# Side-chain substitutions in a minibinder against HypA

The target was the hydrogenase maturation factor HypA from Porcincola intestinalis, a member of a protein family that helps deliver nickel to hydrogenases. All structures and binding effects described here were computed, and none was measured.

Target sequence: MHEMSTIVRMVNLACEAARREGGGRLRSLSIRVGAMTGILPYYLEKYFPEASKGTPAEGAVLKITEVPVTVSCMDCGTVYEPEKTPGRRCPRCGSIRGRVQTGRELMLDQIELEEVPQETGKDL

Starting binder sequence: GSEEPSYRIKLRIEVKEGGKITTTEYDIYVYGIDSEEAFEAFLERFIRELYKFPGENVIYILEITNKKGRLRKIIILPKRLDEEQ

This is the structural model for those sequences.
């Protein structure tokens, strides 16, 4: 459910952006998914063909970047990955007080449209 | 010898502030790239530089023309989806 509704919304945003830029078929969609969202790339990829069917995004390559959790230390400001530090502590000062900086992303980053001939020319 | 660019990049930057959109355009001519693979590597680095100034209020539109007259469009629009519906 989360993944299906997510990928449908991503496709809709991508197609809307393409329309604003003169239309055309999508070659690729690039999205970012944070590790804290619980949204699995496997299911996004699984559902993408159905979600894109009949749209300009049909047949496009779905590119997914997973974003790890990072936090900013509330005591010293150091940005670190708590999963990679001893005790999930700030590697500079040892604090356990971190404010999440990354890991919650659920974003459409970019789209690429399929190549076309220039406006006045056709394929040679 | 060749003074013609290998690729032309028209970069449009749209910044939304307080409901108003400010648009800036650049016309960039790229020389000395002699394979599609080399251009893709260049383009990847170029886009990564744009991402160094991320903001949900900024959209980049790249219109790329190669020597054969093919037009490619890349739209960079870091757009966050709403929370779970």
């Amino acid at each position: 459910m989360h993944e299906m509704s997510t990928i449908v919304r991503m496709v809709n945003l991508a197609c809307e952006a393409a329309r604003r830029e003169g239309g055309g078929r999508l070659r690729s969609l690039s999205i970012r998914v944070g590790a804290m969202t619980g949204i699995l790339p496997y299911y996004l990829e699984k559902y993408f063909p159905e979600a894109s069917k009949g749209t300009p995004a049909e047949g496009a390559v779905l590119k997914i970047t997973e974003v790890p959790v990072t936090v900013s230390c509330m005591d010293c400001g150091t940005v670190y990955e708590p999963e990679k530090t001893p005790g999930r502590r700030c590697p500079r000062c040892g604090s356990i007080r971190g404010r999440v900086q990354t890991g919650r992303e659920l974003m459409l980053d970019q789209i690429e449209l399929e190549e076309v001939p220039q406006e006045t020319g056709k394929d040679l | 010898g060749s003074e013609e660019p290998s690729y032309r990049i028209k970069l449009r930057i749209e910044v939304k502030e307080g409901g108003k959109i400010t648009t800036t355009e650049y016309d960039i001519y790229v020389y000395g790239i002699d394979s599609e693979e080399a251009f893709e590597a260049f383009l990847e680095r170029f886009i990564r530089e744009l991402y160094k100034f991320p903001g949900e209020n900024v959209i980049y539109i790249l219109e790329i023309t190669n020597k054969k007259g093919r037009l490619r469009k890349i739209i960079i629009l870091p757009k966050r989806l709403d929370e779970e519906q």

The site comprised a target strand running from Leu106 to Leu113, the following loop through Gln118, and a neighbouring helical surface from Thr6 to Glu21. The 85-residue binder laid its fourth strand and the subsequent loop along this site, pairing with it through backbone hydrogen bonds. Each design made one substitution in the current lead, which was initially the starting binder.

## Design 1: Leu71 to Val

Changing Leu71 to Val in the binder's fourth strand had a positive predicted effect. Both residues formed a backbone hydrogen bond with target Val116, but side-chain packing shifted from Val116 to target Gln118. Binder Arg70 also gained packing against target Glu115, while binder Leu77 lost contact with target Leu108. Valine's β-branched side chain favours extended backbones and may have steadied the pairing. This design became the current lead.

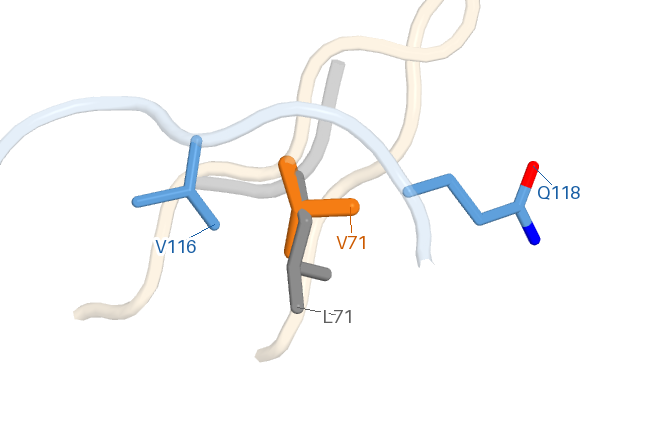
Leu71 to Val beside target Val116 and Gln118, with the old side chain in gray, the new one in orange and target residues in blue. In every panel, a dashed line is a polar contact in that particular model; the text goes by what most predictions agree on, which may be fewer bonds.

## Design 2: Arg80 to Asn

With Arg80 changed to Asn, the binder came out behind in the prediction. This loop arginine had hydrogen-bonded through its backbone to target Arg9, bonded to the backbone of target Arg104 and packed against target Met107. Asparagine kept no stable contact, and neighbouring binder Lys79 lost its backbone bond to target Leu108. The shorter, neutral side chain probably supported the loop less well, and it was not retained.

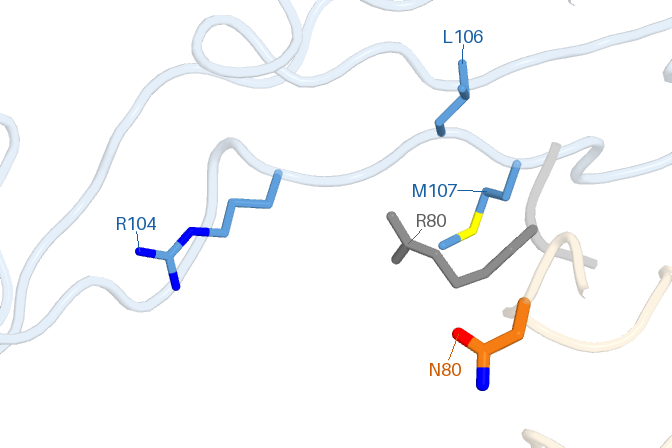
Arg80 to Asn, shown with target Arg104, Leu106 and Met107.

## Design 3: Leu77 to Phe

Substituting Leu77 to Phe, just beyond the fourth strand, gave what was expected to be a weaker binder. Phenylalanine kept the backbone bond to target Asp109 and the packing on Gln110, and added packing on target Ala17, Leu108 and Asp109. However, binder Tyr51 lost its hydrogen bond to Gln110, and binder Lys79 its backbone bond to Leu108. The bulky ring apparently gained contacts at its neighbours' expense. Leucine stayed.

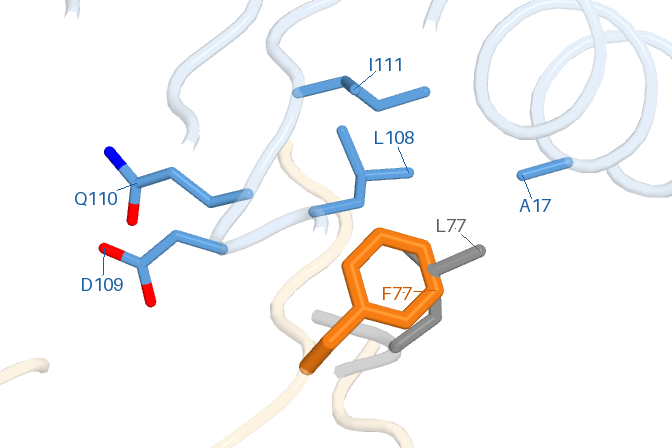
Leu77 to Phe among target Ala17, Leu108, Asp109, Gln110 and Ile111.

## Design 4: Arg70 to Phe

The predicted effect of Arg70 to Phe was neutral. This fourth-strand arginine had formed a salt bridge with target Glu115, bonded to its backbone and packed along target Glu115 to Pro117. Phenylalanine kept only the packing on Glu115 and Pro117. The polar contacts may have contributed little, or new packing by binder Tyr51 and Ile74 may have offset their loss. The current lead was unchanged.

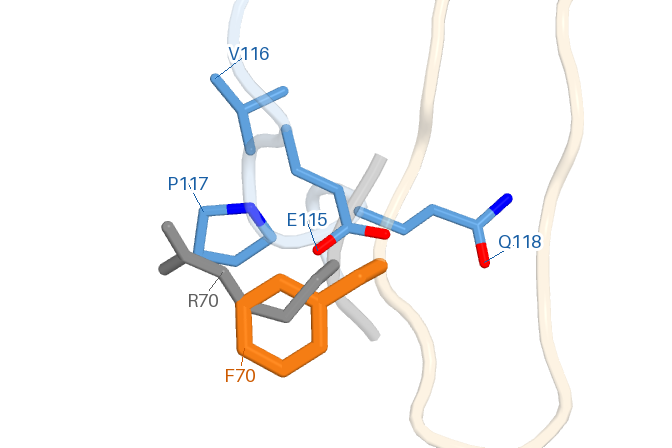
Arg70 to Phe alongside target Glu115, Val116, Pro117 and Gln118.

## Design 5: Lys79 to Arg

Lys79 to Arg came out level in the prediction. Either basic residue at this loop position made a backbone hydrogen bond with target Leu108, an interaction that needs no particular side chain. Lysine was kept.

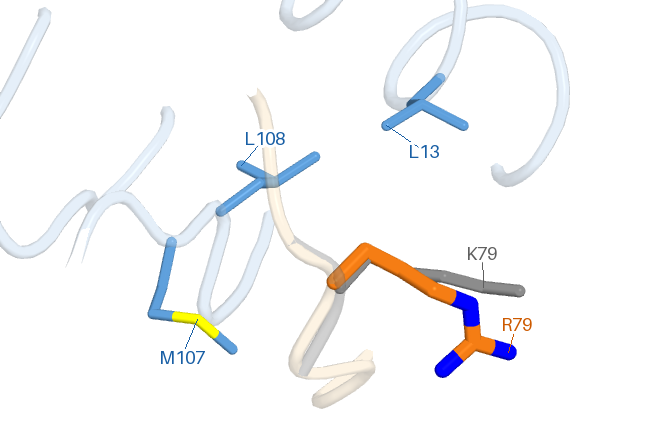
Lys79 to Arg near target Leu13, Met107 and Leu108.

## Design 6: Pro78 to His

The design carrying Pro78 to His came out ahead in the prediction. The loop proline had only grazed target Met107, Leu108 and Asp109. Histidine formed backbone hydrogen bonds with Leu108 and Asp109, and also hydrogen-bonded to and packed against Asp109. Binder Tyr51 gained packing on Asp109, and binder Leu77 regained it on Leu108.

Proline lacks a backbone NH and restricts the chain's conformation, so its removal plausibly let the strand pairing continue into the loop. This design, containing Val71 and His78, became the current lead.

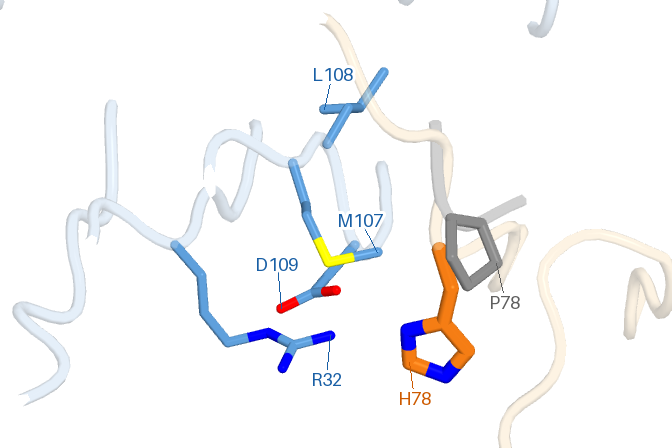
Pro78 to His, shown with target Arg32, Met107, Leu108 and Asp109.

## Design 7: Ala41 to Glu

Ala41 to Glu, in the binder's first helix, left predicted binding essentially unchanged. Neither residue made lasting contact with the target, so the added charge had no partner there. The substitution was not carried forward.

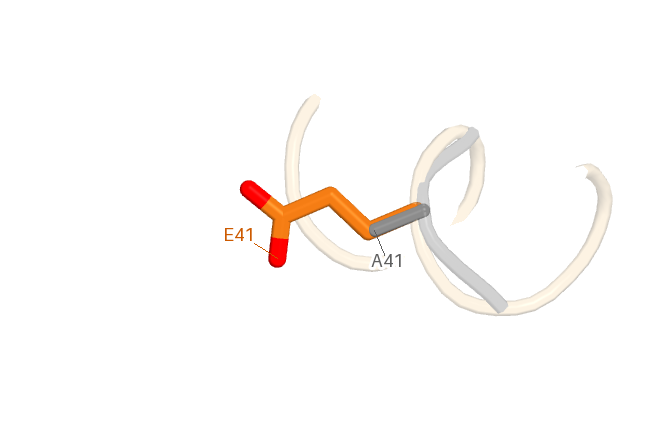
Ala41 to Glu, with no target residue close enough to be drawn.

## Design 8: Ile74 to Leu

For Ile74 to Leu, the predicted effect was negative. Both isomers packed against target Glu112 from the fourth strand, but with leucine, binder Arg72 no longer packed on Glu112, nor binder Tyr51 on target Asp109. Losing β-branching may have loosened the strand, although the residue's own contacts did not explain the result. Isoleucine was retained.

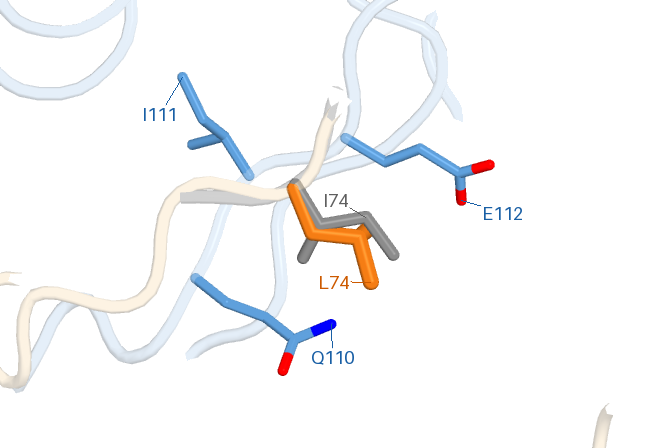
Ile74 to Leu opposite target Gln110, Ile111 and Glu112.

## Design 9: Glu3 to Asp

Shortening Glu3 to Asp made no appreciable difference to the prediction. This loop residue near the binder's N-terminus had no stable target contact in either form, and the current lead stood.

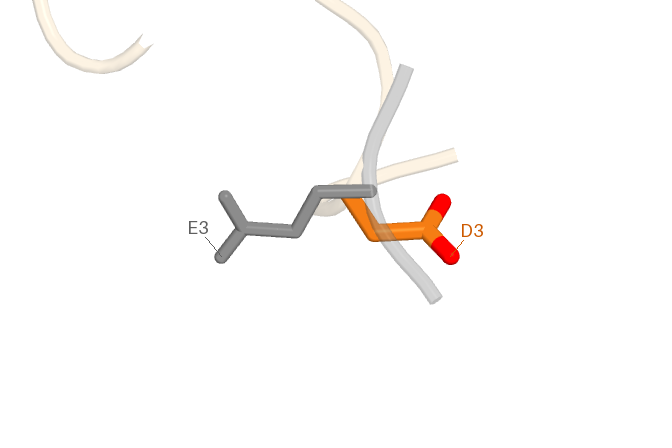
Glu3 to Asp, with no target residue within drawing range.

## Design 10: Glu44 to Arg

With Glu44 changed to Arg, the binder was expected to be about as strong as the current lead. Neither side chain engaged the target from this position in the first helix, which probably explained the tolerance of a charge reversal. Glutamate remained.

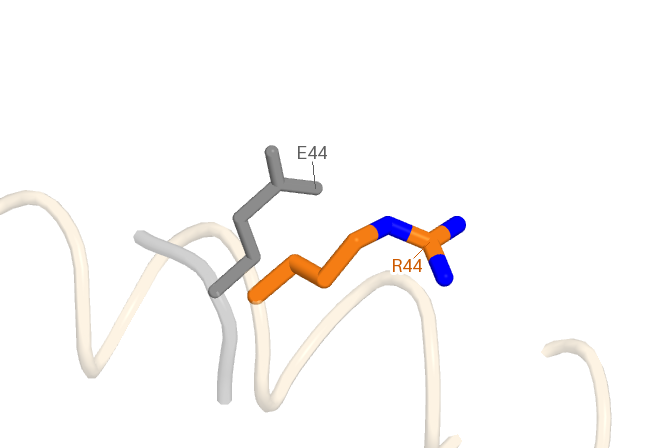
Glu44 to Arg, with no target residue near enough to appear.

## Design 11: Glu14 to Asn

Glu14 to Asn had a neutral predicted effect. In the binder's first strand, Glu14 had placed a negative charge near target Glu21, whereas asparagine was uncharged and only brushed that residue. Any repulsion was presumably minor, and the substitution was not adopted.

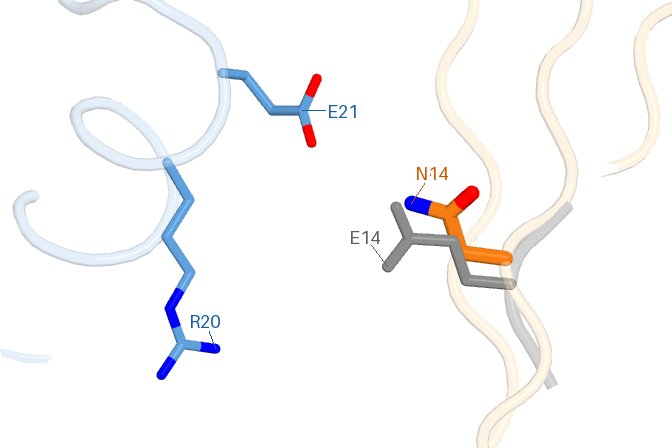
Glu14 to Asn near target Arg20 and Glu21.

## Design 12: Gly69 to Lys

The prediction placed Gly69 to Lys level with the current lead. At the start of the fourth strand, lysine preserved glycine's backbone bond with target Gln118 and added packing on target Leu124, while binder Arg72 lost packing on target Glu112. Contact with the target's terminal residue, which is probably mobile, may have been worth little. Glycine stayed.

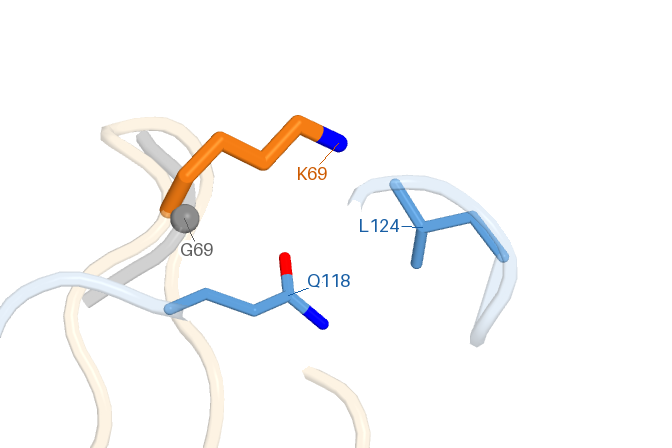
Gly69 to Lys, shown with target Gln118 and Leu124.

## Design 13: His78 to Arg

Replacing His78 with Arg left the prediction about where it had been. Arginine kept the backbone bonds with target Leu108 and Asp109 but lost histidine's additional hydrogen bond and packing on Asp109. Binder Tyr51 gained a hydrogen bond to Asp109, which may have compensated. The result suggested that the gain in design 6 owed more to backbone pairing than to the imidazole ring. Histidine was kept.

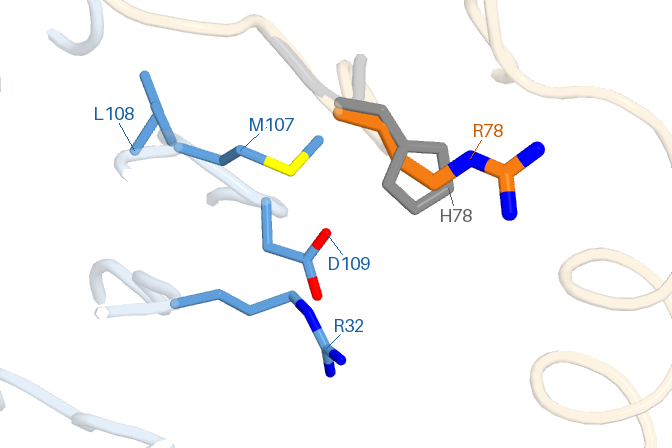
His78 to Arg beside target Arg32, Met107, Leu108 and Asp109.

## Design 14: Gly69 to His

Gly69 to His was expected to bind neither more strongly nor more weakly. The backbone bond with target Gln118 persisted, and the ring added no contact. As with lysine, the position appeared to contribute mainly through its backbone, and the current lead was unchanged.

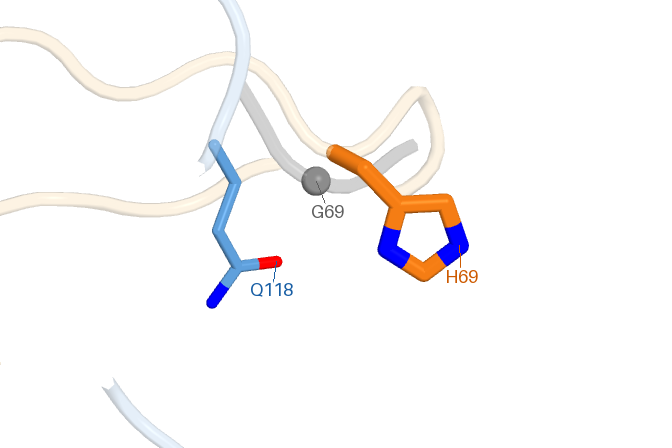
Gly69 to His next to target Gln118.

## Design 15: Glu84 to Arg

Reversing the charge with Glu84 to Arg had no clear predicted effect. The glutamate, in the binder's C-terminal tail, had made only marginal contact with target Arg9, and arginine made no persistent contact. Little was evidently at stake in that charge pair, and the substitution was set aside.

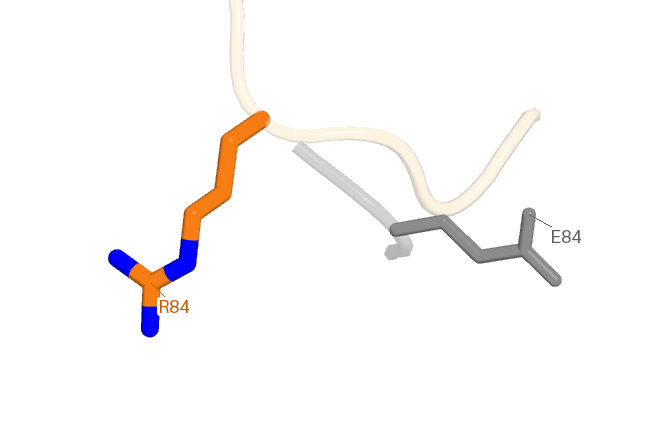
Glu84 to Arg, with the old binder laid onto the new pose and no target residue close enough to be drawn.

## Design 16: Ile75 to Val

Trimming Ile75 to Val gave a design that came out even in the prediction. Valine retained the fourth strand's backbone bond and packing with target Ile111 but no longer reached target Glu21. Binder Lys73 gained packing and a salt bridge with Glu21, possibly making up the difference. Isoleucine stayed in the current lead.

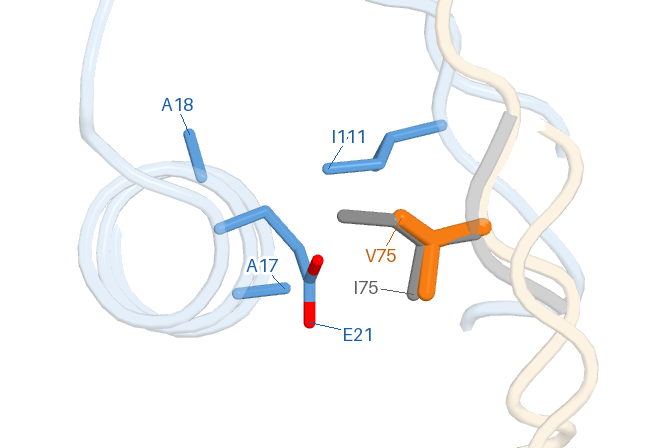
Ile75 to Val among target Ala17, Ala18, Glu21 and Ile111.

## Design 17: Arg80 to Leu

Arg80 to Leu was expected to yield a weaker binder. In the current lead, Arg80 only skimmed target Leu106 and Met107. Leucine packed on Met107, as did binder His78, but binder Tyr51, Arg72 and Leu77 lost packing on target Asp109, Glu112 and Gln110, respectively. Since asparagine had also fared worse, arginine's length or charge may have mattered, although its sparse contacts here did not show how. Arginine was retained.

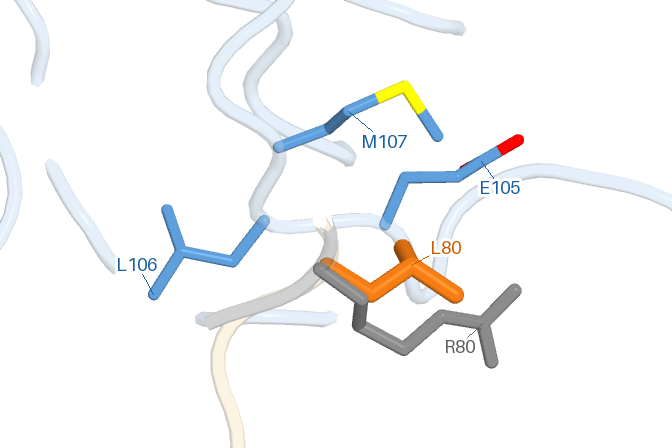
Arg80 to Leu near target Glu105, Leu106 and Met107.

## Design 18: Leu77 to Thr

The Leu77 to Thr design came out behind in the prediction. Threonine kept the backbone bond with target Asp109 and the packing on Leu108 but lost contact with target Gln110. Binder His78 also stopped packing on Asp109, while binder Arg80 and Leu81 gained some packing. Together with the phenylalanine result, this suggested a preference for a medium-sized aliphatic side chain, and leucine was kept.

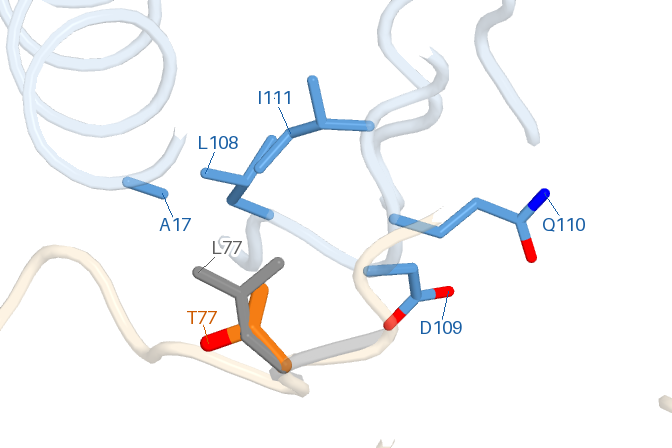
Leu77 to Thr, shown with target Ala17, Leu108, Asp109, Gln110 and Ile111.

## Design 19: Glu84 to Asp

The predicted effect of Glu84 to Asp was negligible. Both acids made only glancing contact with target Arg9, again suggesting that this tail position contributed little. The substitution was not carried forward.

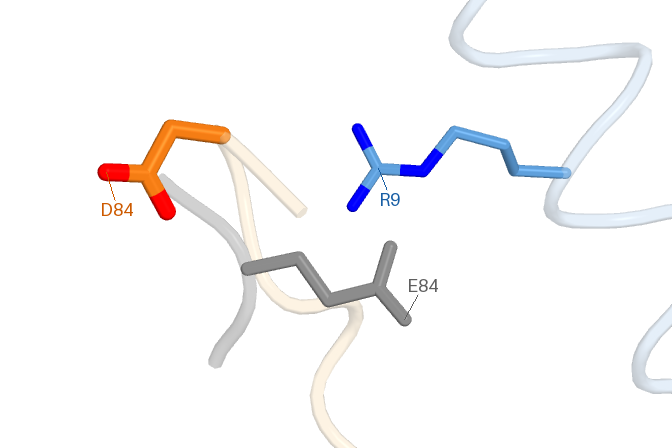
Glu84 to Asp near target Arg9.

## Final design and interface preferences

The best binder was design 6, which combined Leu71 to Val with Pro78 to His. It came out far ahead of the starting binder in the prediction, and its interface was modelled with confidence.

Final binder sequence: GSEEPSYRIKLRIEVKEGGKITTTEYDIYVYGIDSEEAFEAFLERFIRELYKFPGENVIYILEITNKKGRVRKIIILHKRLDEEQ

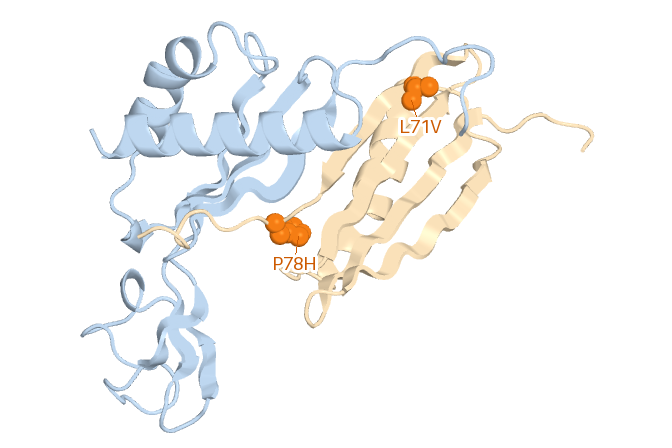
The final complex, with the target in pale blue, the binder in pale orange and the side chains that differ from the start as orange spheres.

The predictions favoured an extended binder segment paired with the target's backbone, running from binder Gly69 opposite target Gln118 to binder Leu81 opposite target Leu106. Within it, they favoured β-branched residues: valine at position 71, isoleucine at 74, and isoleucine or valine at 75 against target Ile111. Position 78 was best served by a residue able to continue the backbone pairing, with histidine and arginine performing alike. Leucine was preferred at 77, against target Leu108 and Gln110, and arginine at 80.

Other contacts were present without being shown to be necessary. Binder Leu81 packed against target Thr6, Arg9, Met10 and Leu106, and binder Tyr51 hydrogen-bonded to target Gln110. Binder Arg12, Arg70 and Arg72 formed salt bridges with target Glu21, Glu115 and Glu112, respectively, although Arg70 could be replaced without predicted cost. Binder positions 3, 14, 41, 44, 69, 79 and 84 also tolerated the substitutions tried.

The predictions disfavoured proline at binder position 78, leucine at 71 or 74, a bulky aromatic or small polar residue at 77, and asparagine or leucine at 80. Overall, they favoured side chains that supported continuous backbone pairing over those that added local packing while disturbing neighbouring contacts.